User: The target is bacterial phosphoribosyl-AMP cyclohydrolase: MTENGTEFDPATLKFNSDGLIPAIIQDVANGQVLMLAWMNEEALRRTIREGRVTFWSRSRQEYWRKGDTSGHKQFVREISHDCDSDTLLIQVEQVGAACHTGERSCFDGRRIAGGDA

The starting nanobody, numbered sequentially along its chain, is: EVQLVESGGGVVQPGRSLRLSCAASGFISSDDYMHWVRQAPGKGLEWIGWIIPSGIKMYNPSLKSLVTISRDDSTNTLYLQMNSLRAEDTAIYYCARTSFLSDDGGFYYWGKGTLVTVSS

Predicted complex (target, then binder):
């Protein structure tokens, strides 16, 4: 039983065959899902230690800490795994837009069905 | 200017508890992460955890069950409570500050450290 809800246990996390786990990034203020990207184990360790979200880029073969170029930093507030331990939910304080296209969320304005008022 | 001074170190027997203090002088921003970090003899730095002014904390998962970080806002003091100490907990313990107002790269201010020796 964890006292603070931040215990990392490699036996409970299921990285895929490429050594990656998807991370859903959620705005701590309003619950909005901001983006999804991937982490290897070291990216997760950096995310926890630095309090800044860090992903692994397969195409660039490098770590990237969200906001280092844009200033749109993601400050870690809570990290959870799902019931199967194969997906992370990371609640963040988001500075500015999470999406490189300028929207707060990468899903803003991209509805393909439903949601009509 | 921020200055950080650790205290509370010393020689302690295995299985005992110890609380370290870090007195911070100067202004501490609401955006500042305050950390505990340790360095065992001949080893690299091992991050213990951070706390922000709101009280949200994050711990190194391998140390989570052994430590508690807390903060007293009225005295601007950071604490590290360590329980069930073992010989491998012998280290110099530092408090440190990172701030995203001026630097993205690492710890911005360091204390001088306080030595903890766990020995029978």
């Amino acid at each position: 039983m964890t006292e603070n809800g931040t215990e990392f246990d490699p036996a409970t996390l299921k990285f895929n065959s490429d050594g990656l786990i998807p991370a859903i990034i959620q705005d701590v203020a309003n619950g909005q899902v901001l983006m999804l990207a991937w982490m290897n184990e070291e990216a997760l360790r950096r995310t926890i230690r630095e309090g800044r979200v860090t992903f692994w880029s397969r195409s660039r073969q490098e770590y990237w800490r969200k906001g280092d170029t844009s200033g749109h930093k993601q400050f870690v507030r809570e990290i959870s795994h799902d019931c199967d331990s194969d997906t992370l939910l990371i609640q963040v304080e988001q500075v500015g837009a999470a999406c490189h296209t300028g929207e707060r969320s990468c899903f803003d304005g991209r509805r393909i069905a439903g949601g009509d008022a | 200017e921020v200055q950080l001074v650790e205290s509370g170190g010393g020689v302690v027997q295995p299985g005992r508890s110890l609380r370290l203090s870090c007195a911070a002088s100067g202004f501490i921003s609401s955006d500042d992460y305050m950390h505990w970090v340790r360095q065992a003899p001949g080893k690299g730095l091992e991050w213990i955890g951070w706390i922000i002014p709101s009280g949200i904390k994050m711990y190194n998962p391998s140390l989570k069950s052994l430590v508690t970080i807390s903060r007293d806002d009225s005295t601007n003091t950071l604490y590290l409570q360590m329980n069930s100490l073992r010989a491998e907990d012998t280290a110099i313990y530092y408090c440190a500050r990172t701030s995203f107002l001026s630097d993205d790269g690492g710890f911005y201010y360091w204390g001088k450290g306080t030595l903890v020796t766990v020995s029978s």

Reply: All structures and effects here come from computational prediction, with nothing measured in a lab.

User: The first trial combines Y33G, W50R and F100Y in the binder. What happens?

Reply: The predicted effect is strongly negative. In the starting binder, Y33 in CDR1 hydrogen bonds to target R77 and the G51 backbone, and lies against G51 and F75. Binder W50 in CDR2 bonds to the target's I48 backbone and touches G51, while F100 in CDR3 rests on target R52, K73 and F75. The variant has no reliable placement, and this trial cannot divide the blame among its edits. The start remains the working design.

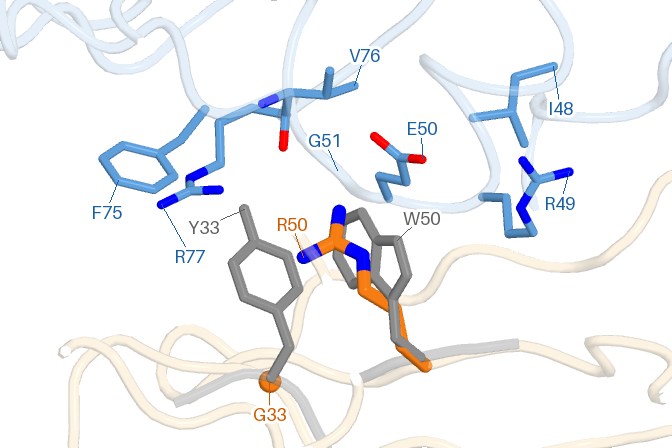
W50R and Y33G overlaid on the earlier pose near target I48, G51, F75 and R77, with old side chains gray, new ones orange and target residues blue. These views use one predicted model apiece and draw its polar contacts as dashes; the text counts only contacts that most of the models share.

User: What about Y33H alone?

Reply: Y33H is predicted to diminish binding sharply. Histidine keeps an aromatic ring and can hydrogen bond, but it is shorter than tyrosine and may not reach the same partners at target G51 and R77. That is an inference, since no dependable complex emerges.

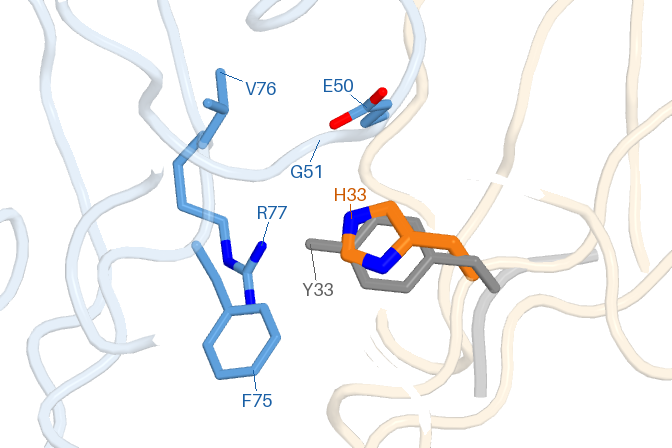
Y33H beside target G51, F75 and R77.

User: And a longer side chain, with Y33R?

Reply: Its predicted effect is strongly negative too, and the binder's position becomes uncertain. Arginine gives up the ring that lies against target F75 and would bring a positive charge close to target R77, both plausible costs.

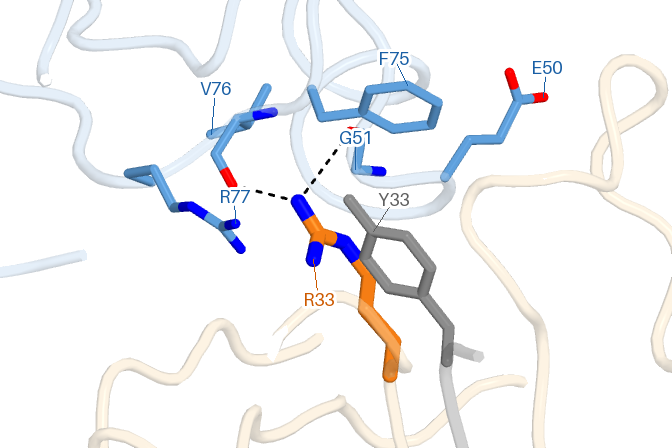
Y33R with target E50, G51, F75 and R77.

User: How does Y33Q fare?

Reply: It is predicted to diminish binding greatly. Glutamine is neutral and offers hydrogen bonds, yet no convincing arrangement replaces the tyrosine's contacts. A flexible polar group apparently cannot substitute for a rigid ring that both packs and positions a hydroxyl.

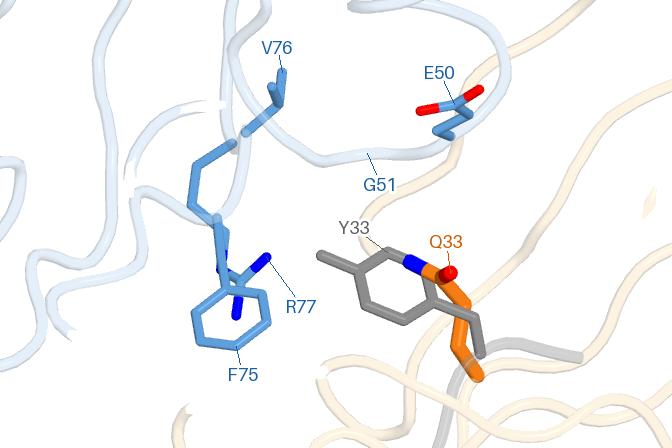
Y33Q superimposed on the earlier pose, by target G51, F75 and R77.

User: What do I52V, M58I and G105Y do together?

Reply: They have a large negative predicted effect. In the working design, CDR2 residues I52 and M58 lean on target R77 and I48 respectively, and G105 in CDR3 only grazes target R65. The edits shorten the first, branch the second and put a bulky ring on the third. Any of these could spoil the fit, and there is no trustworthy pose to tell them apart.

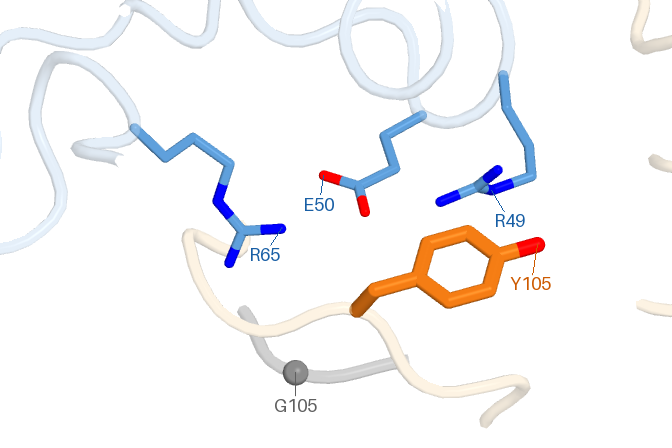
G105Y mapped onto the earlier pose, with target R49, E50 and R65.

User: What is the result of H35Y, in CDR1?

Reply: H35Y is predicted to diminish binding severely. The histidine makes only marginal contact with target R49, so lost contacts explain little. The larger tyrosine may crowd the interface or neighbouring binder side chains, but the variant's placement is too uncertain to confirm that.

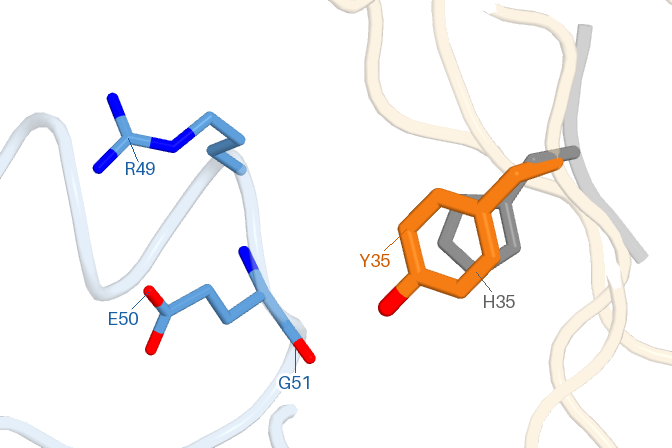
H35Y near target R49, E50 and G51.

User: And D104S, in CDR3?

Reply: The predicted effect is neutral. Binder D104 makes a backbone hydrogen bond to target R65 but sits near the like charge of target D68. Serine has no lasting target contact, so losing the bond and relieving the repulsion may cancel out. Elsewhere, binder M58 gains contact with target I79, and binder F100 loses target K73. The edit is not adopted in this trial.

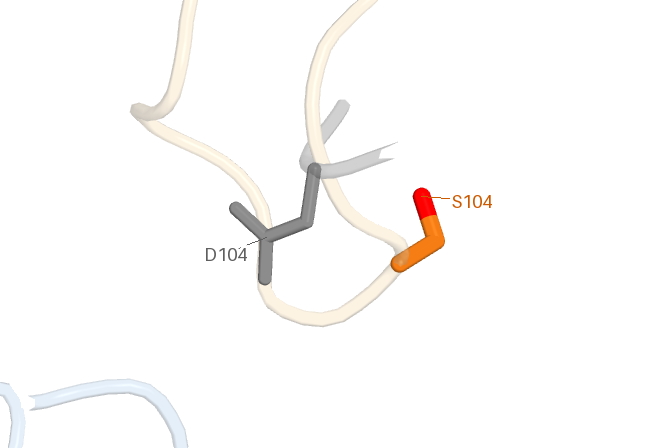
D104S with the old binder overlaid on the new pose, and no target residue near enough to draw.

User: What does I56F do in CDR2?

Reply: Its predicted effect is negative. Binder I56 just brushes target R77, and with phenylalanine the complex is no longer well defined. The ring may be too bulky for that spot, though such a light original contact offers little explanation.

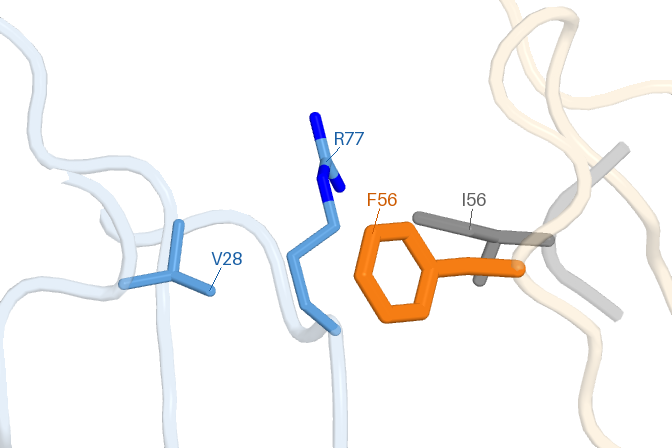
I56F with target V28 and R77.

User: Back at binder position 33, how does Y33S do?

Reply: Y33S is predicted to diminish binding heavily, leaving no credible pose. Serine retains a hydroxyl but holds it much closer to the backbone. It probably cannot reach target G51 and R77, and it has no ring to cover target F75.

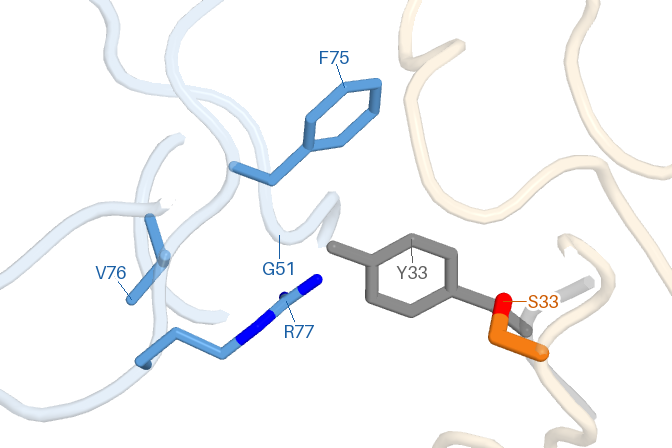
Y33S placed on the earlier pose, beside target G51, F75, V76 and R77.

User: What about K57T?

Reply: Predicted binding is essentially unchanged. Neither lysine nor threonine at this CDR2 position touches the target consistently, which may be why the swap is tolerated. Binder F100 loses its contact with target K73 at no evident cost. The working design is still the starting sequence.

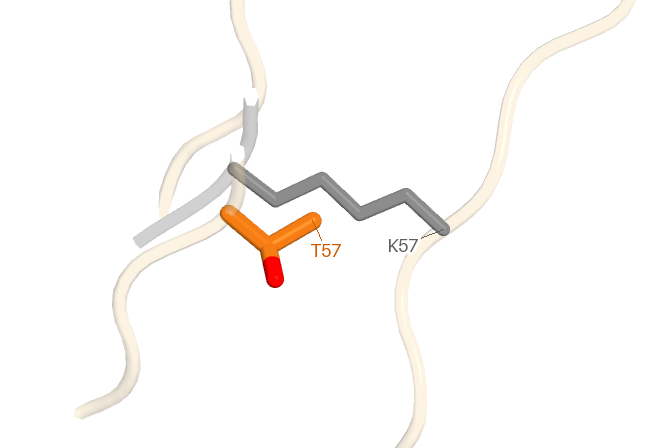
K57T, with no target residue within drawing range.

User: What comes of combining F100Y, D104S and F107Y?

Reply: This trio is predicted to boost binding, and all three edits enter the working design. Binder Y100 keeps the ring's contacts with target R52, K73 and F75 and adds a hydrogen bond to the target's E50 backbone. Binder S104 gives up the bond to target R65 and removes the like charge near D68. Binder position 107 has no persistent target contact with either ring.

The new hydrogen bond is an attractive explanation, especially as D104S alone is neutral. However, neither F100Y nor F107Y is tested alone, so the gain belongs to the combination.

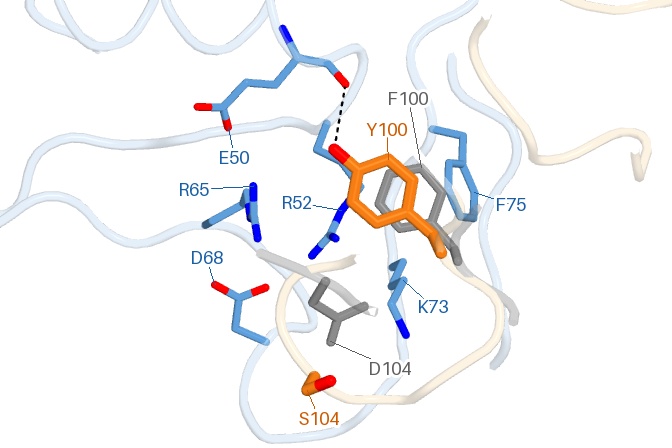
F100Y and D104S among target E50, R52, R65, D68, K73 and F75.

User: From that working design, what does I56E do?

Reply: The predicted effect is strongly negative. Binder I56 now rests against target R77, and although glutamate could in principle pair with arginine, the variant finds no reliable pose. Taken with I56F, this suggests that the position suits a compact hydrophobic side chain better than a charge or a ring.

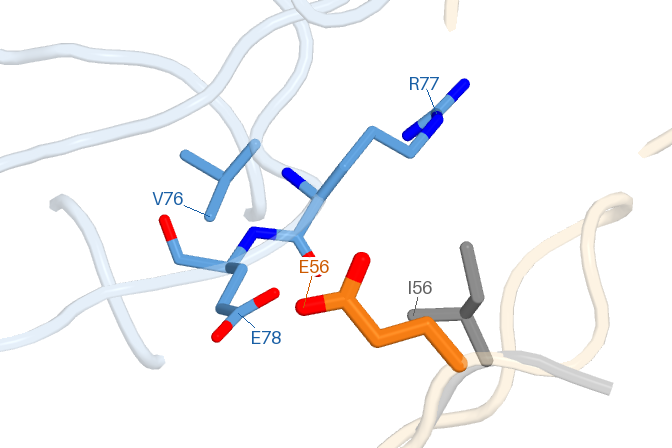
I56E overlaid on the earlier pose, near target V76, R77 and E78.

User: And I52N?

Reply: I52N is predicted to diminish binding by a wide margin. Binder I52 also lies against target R77, whose long side chain offers packing surface as well as charge. Asparagine is similar in size but polar, so it may serve that surface poorly. Its own contacts cannot be assigned with confidence.

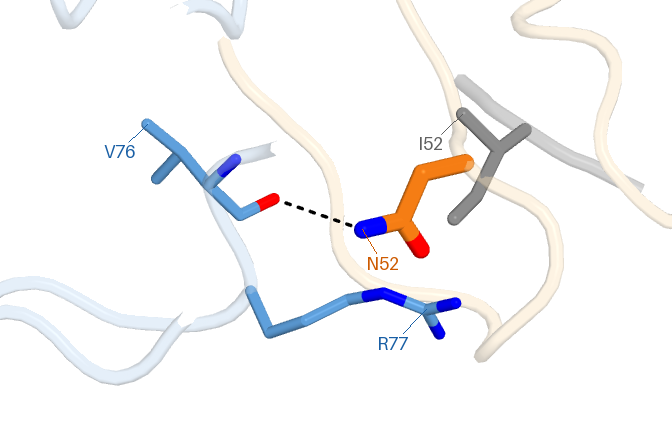
I52N next to target V76 and R77.

User: How does G106D, in CDR3, turn out?

Reply: The predicted effect is positive, and G106D joins the working design. Neither the glycine nor the aspartate holds a stable target contact in this comparison, so the contacts do not explain the gain. Replacing glycine might restrict the loop's flexibility, but that is conjecture.

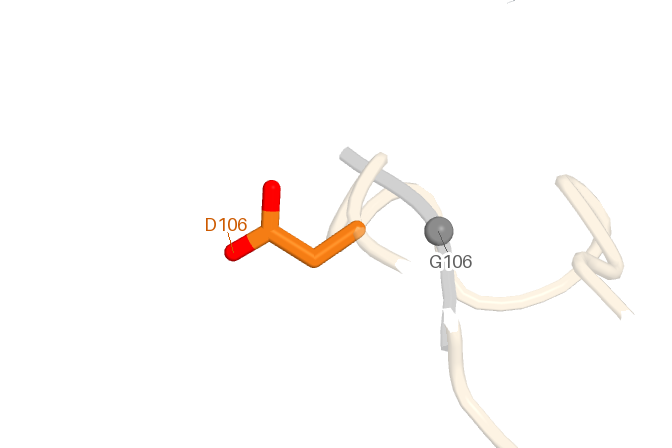
G106D with the old binder superimposed on the new pose, and no target residue close enough to show.

User: What happens with Y100E?

Reply: It is predicted to diminish binding greatly. Glutamate forms a salt bridge with target K73 and still touches F75, but the tyrosine's bond to the target's E50 backbone and its packing against R52 and K73 are gone. Binder Y33 also loses its hydrogen bond to target R77. The new charge pair apparently cannot repay the loss of the ring, so Y100 stays.

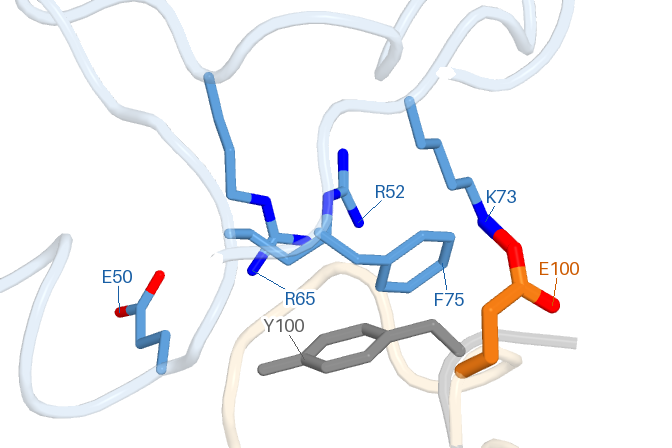
Y100E with target E50, R52, K73 and F75.

User: What about a larger ring, with Y33W?

Reply: Y33W has a large negative predicted effect and yields no dependable complex. Tryptophan offers aromatic surface, but it is wider and lacks tyrosine's hydroxyl. With histidine, arginine, glutamine and serine also faring badly, the site formed by target G51, F75 and R77 seems to need tyrosine's particular shape and bonding geometry.

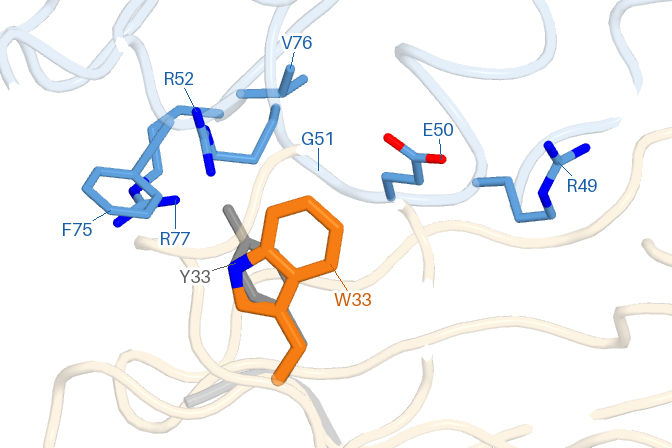
Y33W set onto the earlier pose, among target G51, R52, F75 and R77.

User: And D31H, in CDR1?

Reply: D31H is predicted to boost binding and is carried forward. Where aspartate only skims target F75, histidine settles against it and hydrogen bonds to target E93. A polar ring plausibly suits an aromatic neighbour and an acidic one better than a negative charge does. Meanwhile, binder M58 gains contact with target I79, and binder Y100 stops packing against target K73.

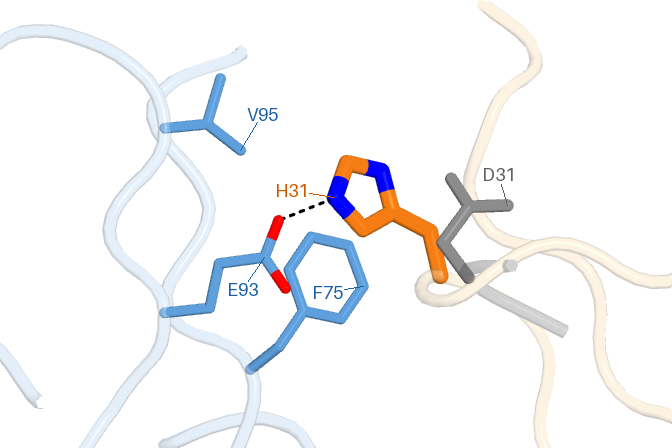
D31H beside target F75, E93 and V95.

User: Which design is best overall?

Reply: It is the working design carrying D31H, F100Y, D104S, G106D and F107Y: EVQLVESGGGVVQPGRSLRLSCAASGFISSHDYMHWVRQAPGKGLEWIGWIIPSGIKMYNPSLKSLVTISRDDSTNTLYLQMNSLRAEDTAIYYCARTSYLSDSGDYYYWGKGTLVTVSS

Together, these edits are predicted to boost binding greatly over the start, and the interface is modelled with confidence. In this complex, binder D106 forms a salt bridge with target R65. That could account for the benefit of G106D, although the pairing is not steady in the trial that introduces it.

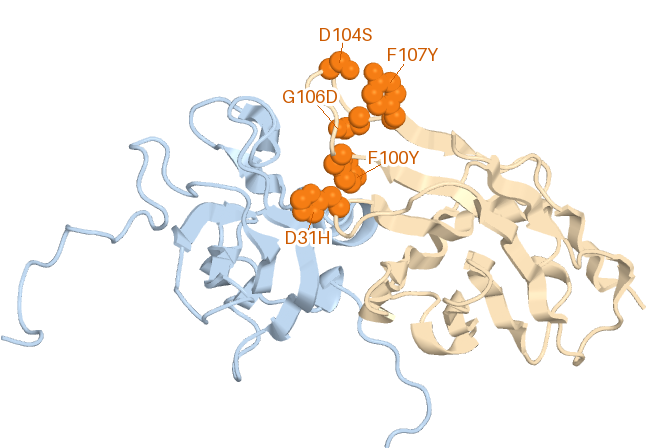
The whole final complex, with the target pale blue, the binder pale orange and side chains that differ from the start as orange spheres.

User: What does this target want from a binder?

Reply: The predictions favor rings that both pack and hydrogen bond, gathered around target F75. Binder Y33 bonds to target R77 and the G51 and V76 backbones, and tolerates none of the replacements tried. Binder Y100 reaches the target's E50 backbone while covering R52 and F75, and binder H31 touches target F75 and bonds to E93.

Beside these, the predictions favor hydrophobic support, with binder I52 and I56 against target R77, and binder W47, W50 and M58 around target I48. The evidence for that second group is mainly structural, since none is edited alone. An aspartate at binder position 106, within reach of target R65, is also favored, while binder positions 57 and 104 accept the small polar residues tried.

The predictions argue against replacing binder Y33, enlarging H35 or I56, making I52 or I56 polar, and trading the ring at position 100 for an acid. An opposite charge nearby on the target is a poor reason to give up a side chain that already packs well.